Client: The target is a bacterial (2Fe-2S) ferredoxin domain-containing protein: MSVQFCIGGCCTRAGAREAYEALLDSLKEAGALGKVSVVPVDCVDMCSDAPVLRQLPDRKWARRVSPAWAARLGRDLAKDRRAR

The starting nanobody is: QVQLQESGGGLVQAGDSLRLSCAASGRTYSIHIIGWFRQAPGKEREFVAGIEWSTGKTHYADFVKGRFTISRDNVKNTVYLQMNSLKPEDTAVYYCAAGYGPFRISSQESWHYWGQGTQVTVSS

Computed backbone of the complex, before any changes:
């Protein structure tokens, strides 16, 4: 399981740092940092929708990702036994 | 939060060596690269060197090629900048910085955590 998380300039200005850290914190708390790959990526030209992330192999971007939503995603991914 | 603490600065003579240290603490699992910038009086902060945490891949600004070496100690969460053959133009405040990814590393905007700085003064 890989999550691509945009932390480019415009995403950072839109609050991506807080959401990115919330995702990683929830994975760490669940013991899943080694099981879920969170890959920081540069600008993906979606500044009006920032922060954005996507879960590979799905290529659709989740938009306007909040810290609370990202933390929930991390907990859900840690419980997913199908993580590949 | 990531905290960065620099040490090792000081006053030296031209031609001398110094080793700067940057100890990282806190949420270090979010960091992909740690490096150094410097700022001389009246000038903009400029990239000096960086090291990618997981791979150990190093990056250097052109002006420091061959004189400075960046290294890491993963056990101590510490990054070092060995500065050899120092020149008066190396006089600056040296800042440790950390970022979430290894892109656009010469731009200050790519670096999200900063230390307080340590002064390096090289006299002629």
């Amino acid at each position: 399981m890989s999550v691509q998380f945009c932390i480019g300039g415009c995403c950072t200005r839109a609050g991506a740092r807080e959401a990115y850290e919330a995702l990683l914190d929830s994975l760490k708390e669940a013991g899943a940092l080694g099981k879920v790959s969170v890959v920081p990526v540069d600008c993906v030209d979606m500044c009006s929708d920032a922060p954005v992330l996507r879960q590979l192999p799905d290529r659709k971007w989740a938009r306007r990702v909040s810290p609370a939503w990202a933390a929930r995603l991390g907990r859900d991914l840690a419980k997913d036994r199908r993580a590949r | 939060q990531v905290q960065l603490q620099e040490s090792g600065g000081g006053l030296v003579q031209a031609g001398d060596s110094l080793r700067l240290s940057c100890a990282a603490s806190g949420r270090t699992y979010s960091i992909h690269i740690i490096g150094w910038f410097r700022q001389a009086p009246g000038k903009e902060r400029e990239f000096v060197a960086g090291i990618e945490w997981s791979t150990g891949k190093t990056h250097y600004a052109d002006f420091v090629k061959g004189r400075f070496t960046i290294s890491r100690d993963n056990v101590k969460n510490t990054v070092y900048l060995q500065m050899n053959s120092l020149k008066p133009e190396d006089t600056a405040v040296y800042y440790c910085a950390a970022g979430y990814g290894p892109f656009r590393i010469s731009s200050q905007e790519s670096w999200h955590y900063w230390g307080q700085g340590t002064q390096v003064t090289v006299s002629s």

How does it sit?

Consultant: Numbering each chain sequentially, CDR1's Arg27 forms salt bridges with the target's helical Glu21 and Asp25. Binder Tyr29 lies against target Leu24, Lys28 and Leu33 and hydrogen-bonds to Asp25, while binder His32 meets target Pro40.

In CDR3, Tyr100 rests on target Ile7, Arg17, Tyr20 and Glu21, and both it and binder Tyr113 hydrogen-bond to Glu21. Binder Phe103 covers target Ile7, Val41 and Asp42, and binder Arg104 pairs with Asp42. All structures and mutation effects here are computed predictions, not measurements.

Client: What does F103L do?

Consultant: It is predicted to weaken binding. Leucine replaces the ring lying across target Ile7, Val41 and Asp42, and the variant cannot be placed reliably. A flat side chain may suit this patch better.

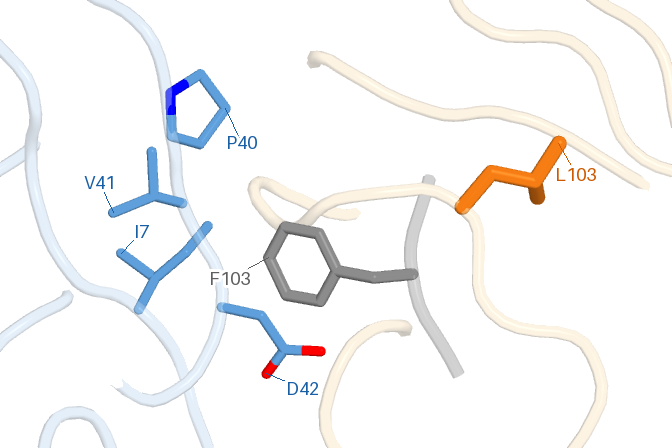
F103L by target Ile7, Pro40, Val41 and Asp42, with the old side chain gray, the new one orange and target residues blue. Here and below, any dashes link polar atoms that lie close in one sampled model; a bond that most other predictions lack is treated as absent in the text.

Client: And S30Y+F103H?

Consultant: Predicted affinity rises, making this the reference. CDR1's Ser30 only grazes the target helix, whereas tyrosine reaches Glu21, Leu24 and Asp25 and hydrogen-bonds to the last. Binder His103 keeps a ring against target Val41 and Asp42 but leaves Ile7. The added helix contact is a plausible cause, though neither mutation is isolated.

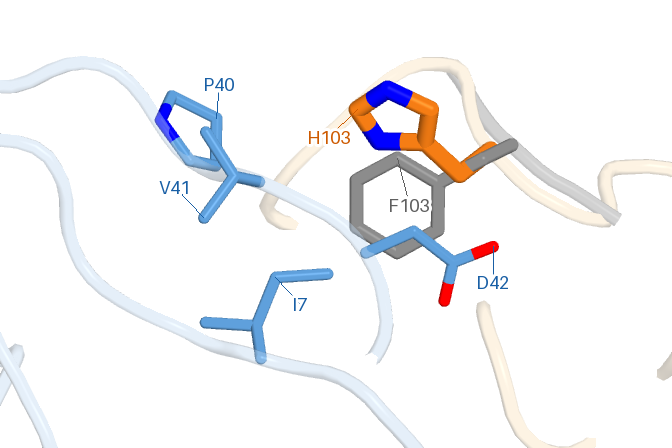
F103H beside target Ile7, Pro40, Val41 and Asp42.

Client: What about R27K+Y29I?

Consultant: A large predicted loss, with no dependable pose. Lysine retains the charge that pairs with target Asp25, but isoleucine lacks the hydroxyl and ring that Tyr29 presents to the target. That makes Y29I the likelier cause.

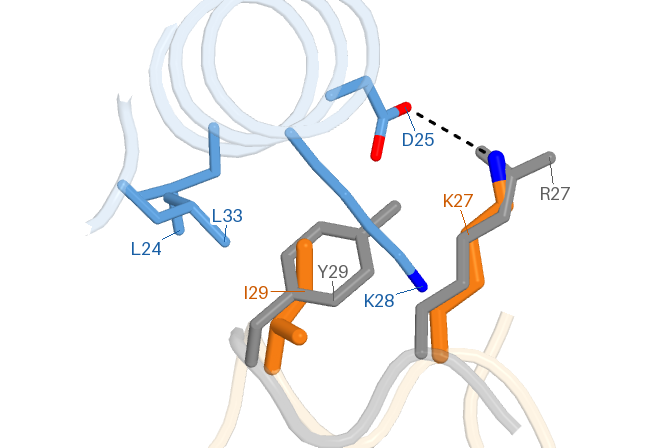
R27K+Y29I near target Leu24, Asp25, Lys28 and Leu33.

Client: How does Y30T+Y100L fare?

Consultant: Predicted binding is weaker. Binder Thr30 reaches only target Leu24, and Leu100 only target Arg17 and Tyr20. Both tyrosines' hydrogen bonds to the helix acids disappear, and binder Arg27 regaining its salt bridge to target Glu21 apparently cannot compensate.

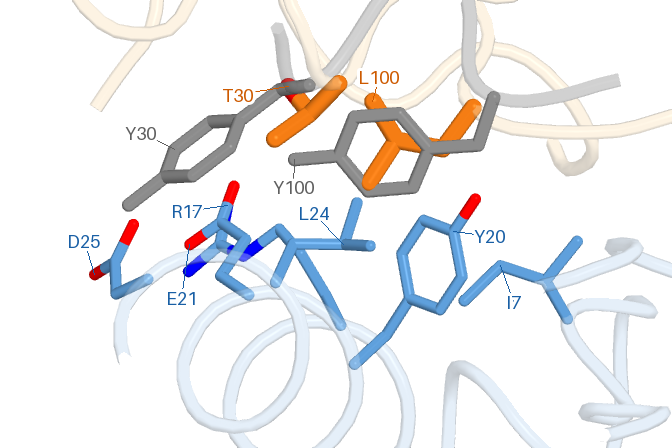
Y30T+Y100L with target Ile7, Arg17, Tyr20, Glu21, Leu24 and Asp25.

Client: And R27S+Y30F?

Consultant: That is expected to hurt. Binder Phe30 keeps the ring contacts and makes a backbone hydrogen bond to target Tyr20, but Ser27 loses the salt bridge to target Asp25 and Phe30 loses the hydrogen bond to it. Either loss could matter.

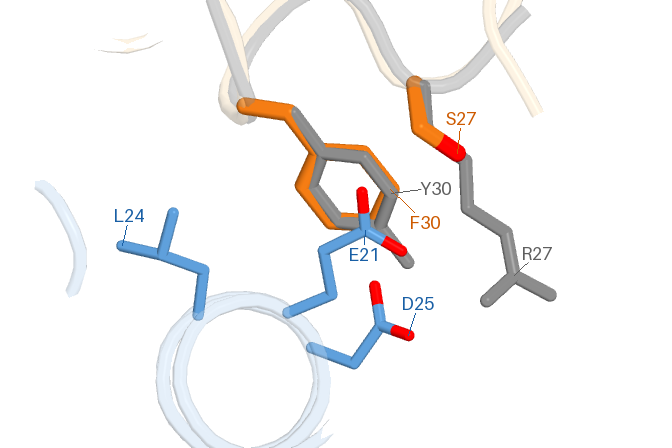
R27S+Y30F beside target Glu21, Leu24 and Asp25.

Client: What happens with Y29I+R104K?

Consultant: Predicted affinity falls sharply, and the binder's placement becomes uncertain. Lysine could in principle still pair with target Asp42, as Arg104 does. Y29I now appears in two large predicted losses, which points toward Tyr29's grip on the target helix.

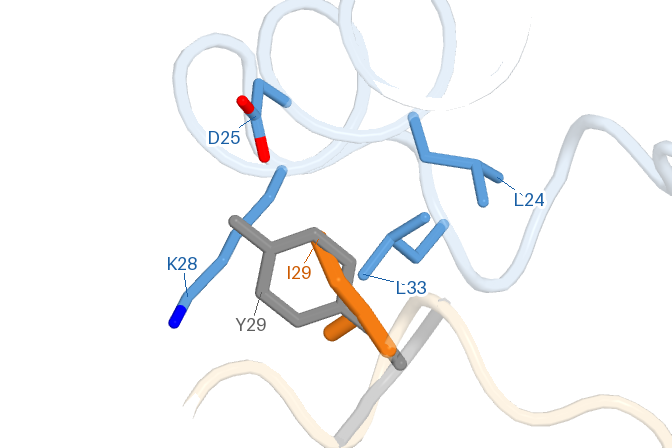
Y29I near target Leu24, Asp25, Lys28 and Leu33.

Client: What about Y100E?

Consultant: It is predicted to weaken binding greatly, leaving no trustworthy pose. Glutamate removes the ring nestled among target Ile7, Arg17 and Tyr20, and probably puts a negative charge beside target Glu21, where the hydroxyl donates a hydrogen bond.

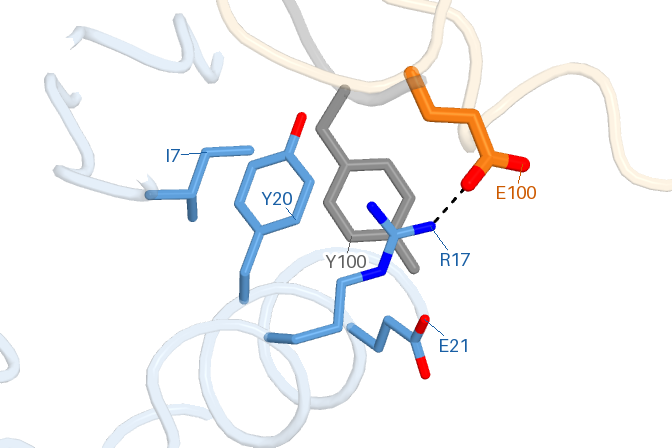
Y100E among target Ile7, Arg17, Tyr20 and Glu21.

Client: And H32S+H103L?

Consultant: Predicted binding is about the same, so the reference stays. Binder His32 touches target Pro40 and hydrogen-bonds to Tyr20 and the Val38 backbone, whereas serine only skims the surface. Binder Leu103 loses hold of target Val41 and Asp42, while neighbouring Pro102 picks up Asp42. Either the lost contacts matter little or opposing effects cancel.

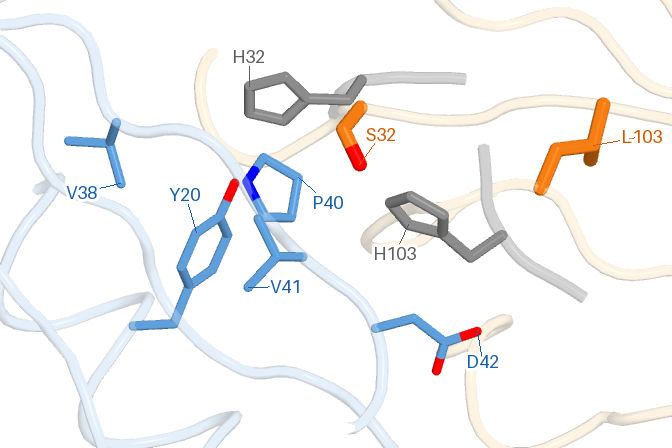
H32S+H103L with target Tyr20, Val38, Pro40, Val41 and Asp42.

Client: What does Y29K+H32F give?

Consultant: Much weaker predicted binding, without a reliable pose. Lysine would replace Tyr29's ring with a positive charge near target Lys28, and phenylalanine cannot make His32's side-chain hydrogen bonds. Both may contribute.

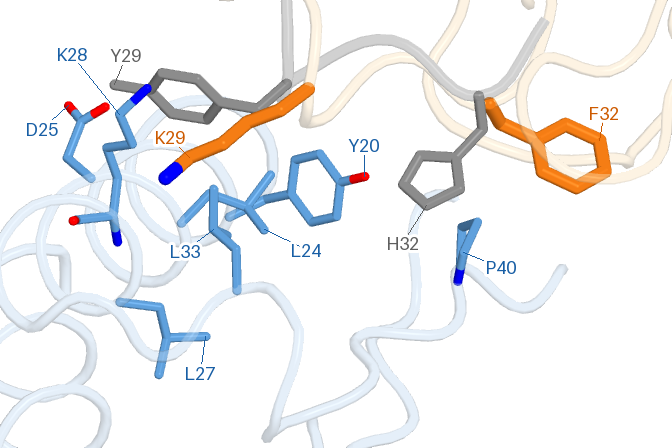
Y29K+H32F laid onto the earlier design's pose, near target Tyr20, Leu24, Asp25, Lys28, Leu33 and Pro40.

Client: How about Y100K?

Consultant: A predicted loss. Lysine forms a salt bridge with target Glu21, but sits near the similarly charged Arg17 and no longer reaches Ile7. Binder His103 also leaves target Val41 and Asp42. With opposite charges flanking this spot, a neutral side chain seems to fit better.

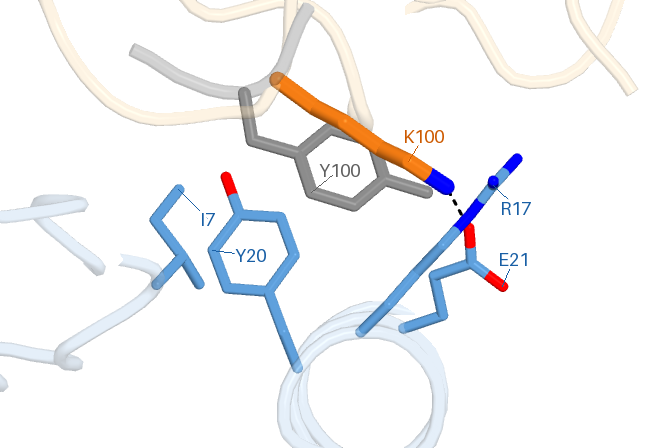
Y100K among target Ile7, Arg17, Tyr20 and Glu21.

Client: And R27K+H112A?

Consultant: This is predicted to strengthen binding and becomes the reference. Binder Lys27 preserves the salt bridge to target Asp25. In CDR3, Ala112 still touches target Arg17, and Glu109 gains a backbone hydrogen bond to it, while binder His32 leaves target Pro40. Alanine may give Arg17 more room, but the mutations' effects cannot be separated.

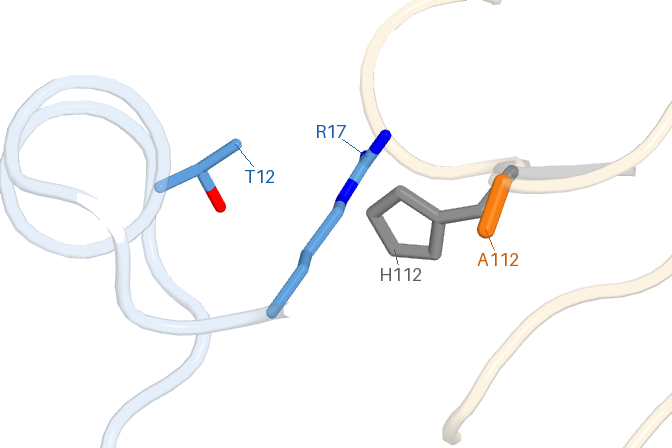
H112A beside target Thr12 and Arg17.

Client: What does H32S do alone?

Consultant: Predicted affinity rises, and this variant takes over as the reference. Neither histidine nor serine at this CDR1 position holds a lasting contact with the target here, so the contacts do not explain the result.

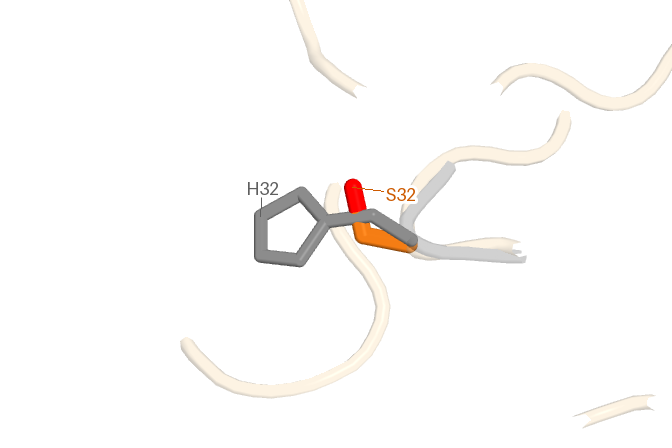
H32S, with no target residue close enough to be drawn.

Client: What about Y100L+E109D?

Consultant: The pair is expected to hurt. Binder Leu100 still meets target Ile7, Arg17 and Tyr20 but loses Glu21, and Asp109 lacks Glu109's backbone hydrogen bond to target Arg17. Either could be responsible.

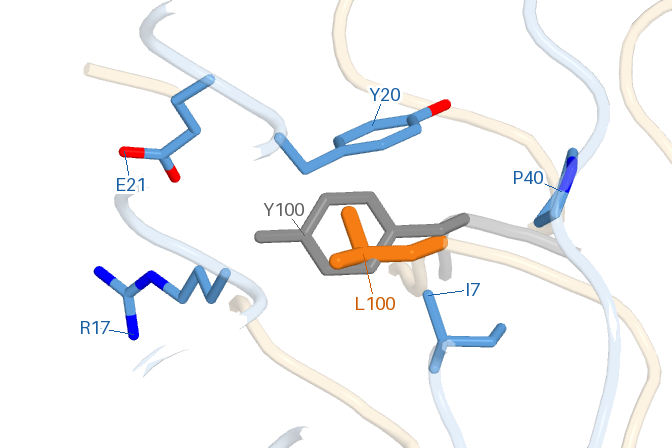
Y100L with target Ile7, Arg17, Tyr20, Glu21 and Pro40.

Client: And Y100L by itself?

Consultant: Predicted binding is weaker, so this mutation suffices for a loss. Leucine again keeps the other contacts but gives up target Glu21, suggesting that tyrosine's reach and hydroxyl matter. Binder Glu109 also loses its bond to target Arg17, which binder Tyr113 now touches.

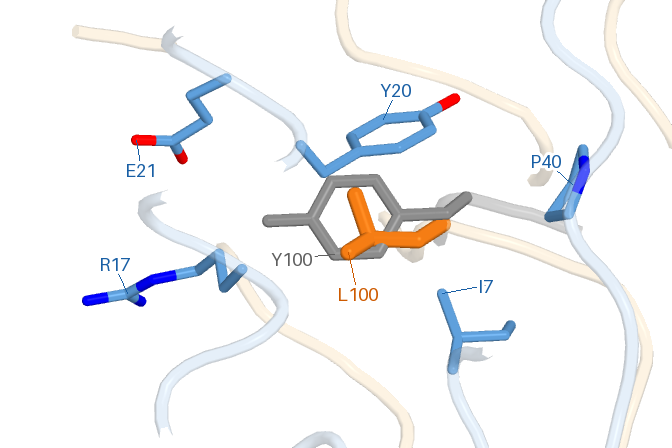
Y100L among target Ile7, Arg17, Tyr20, Glu21 and Pro40.

Client: How does T55G+Y100L compare?

Consultant: Predicted affinity falls. Position 55 in CDR2 stays off the target as threonine or glycine, and Leu100 still misses target Glu21. The backbone hydrogen bond to target Arg17 shifts from binder Glu109 to Ala112, without evident rescue.

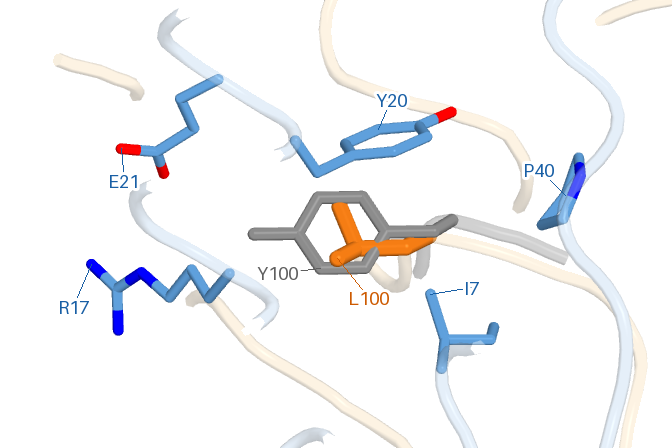
Y100L beside target Ile7, Arg17, Tyr20, Glu21 and Pro40.

Client: And Y29V+Y100R?

Consultant: The predicted loss is large, and no convincing pose emerges. Both tyrosines go, along with their hydroxyls for target Asp25 and Glu21. Valine probably cannot span target Leu24, Lys28 and Leu33, and arginine may repel target Arg17.

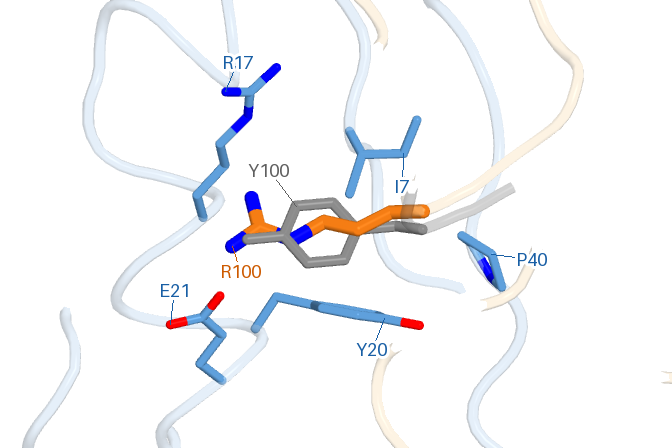
Y100R, with the variant laid onto the earlier design's pose, near target Ile7, Arg17, Tyr20, Glu21 and Pro40.

Client: What does E109D do alone?

Consultant: Predicted affinity is essentially unchanged, and the reference stands. Aspartate keeps the hydrogen bond to target Arg17. That bond involves the backbone, which may be why a shorter side chain is tolerated.

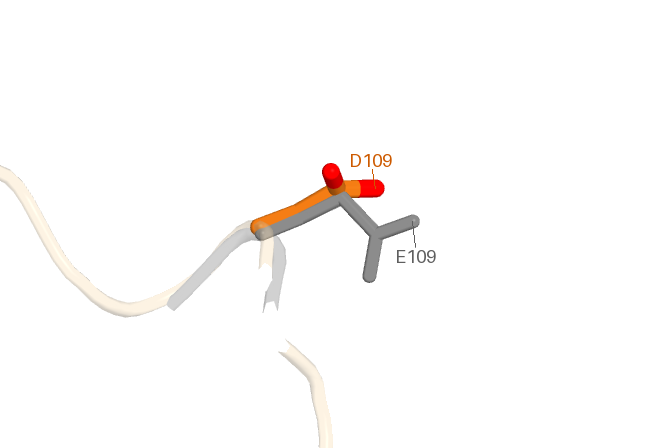
E109D, with no target residue near enough to be drawn.

Client: And K27V?

Consultant: It is predicted to weaken binding. Valine only brushes target Asp25, where lysine forms a salt bridge. As the sole mutation, it supports a long, positive side chain at this position.

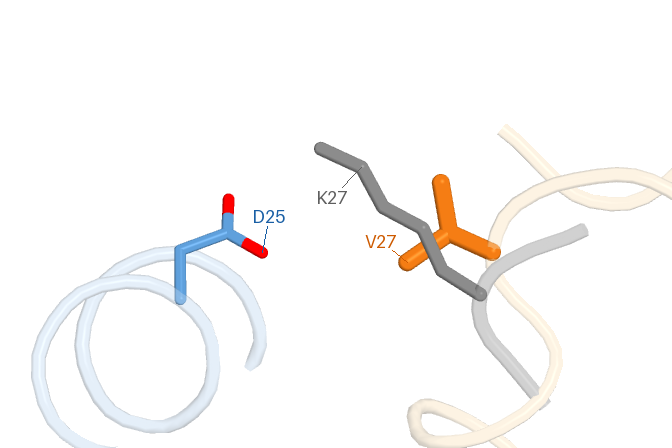
K27V beside target Asp25.

Client: Which design comes out best overall?

Consultant: The one carrying R27K+S30Y+H32S+F103H+H112A. Its predicted binding is far stronger than the starting design's, though the modelled interface is only moderately certain. Its sequence is: QVQLQESGGGLVQAGDSLRLSCAASGKTYYISIIGWFRQAPGKEREFVAGIEWSTGKTHYADFVKGRFTISRDNVKNTVYLQMNSLKPEDTAVYYCAAGYGPHRISSQESWAYWGQGTQVTVSS

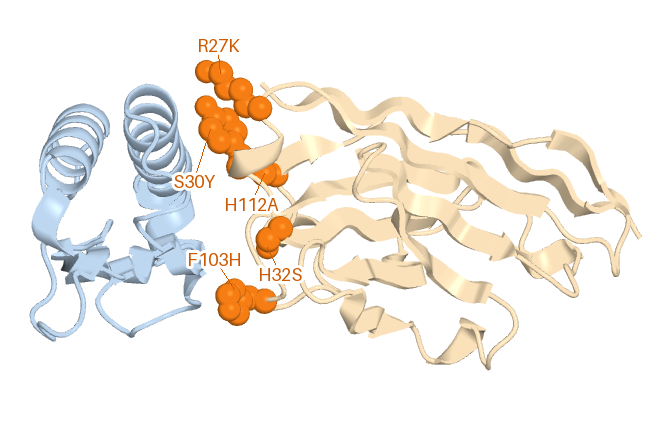
The final complex, with the target pale blue, the binder pale orange and side chains that differ from the start as orange spheres.

Client: So what does this target want from a binder?

Consultant: The predictions favor tyrosines that lie along its helix and hydrogen-bond to its acids: binder Tyr29 and Tyr30 to Asp25, and Tyr100 to Glu21, joined there by Tyr113. The evidence is clearest for Tyr100, since positions 29 and 30 change only alongside other mutations.

They also favor lysine or arginine at binder position 27, facing target Asp25. The best design has histidine at 103 over target Ile7, Val41 and Asp42, and small residues at 32 and 112, though only Ser32's predicted benefit is isolated. Position 109 accepts either acid.

They argue against leucine or charged residues at 100 and against removing the charge at 27. Above all, avoid replacing Tyr29, as every variant lacking it shows a large predicted loss.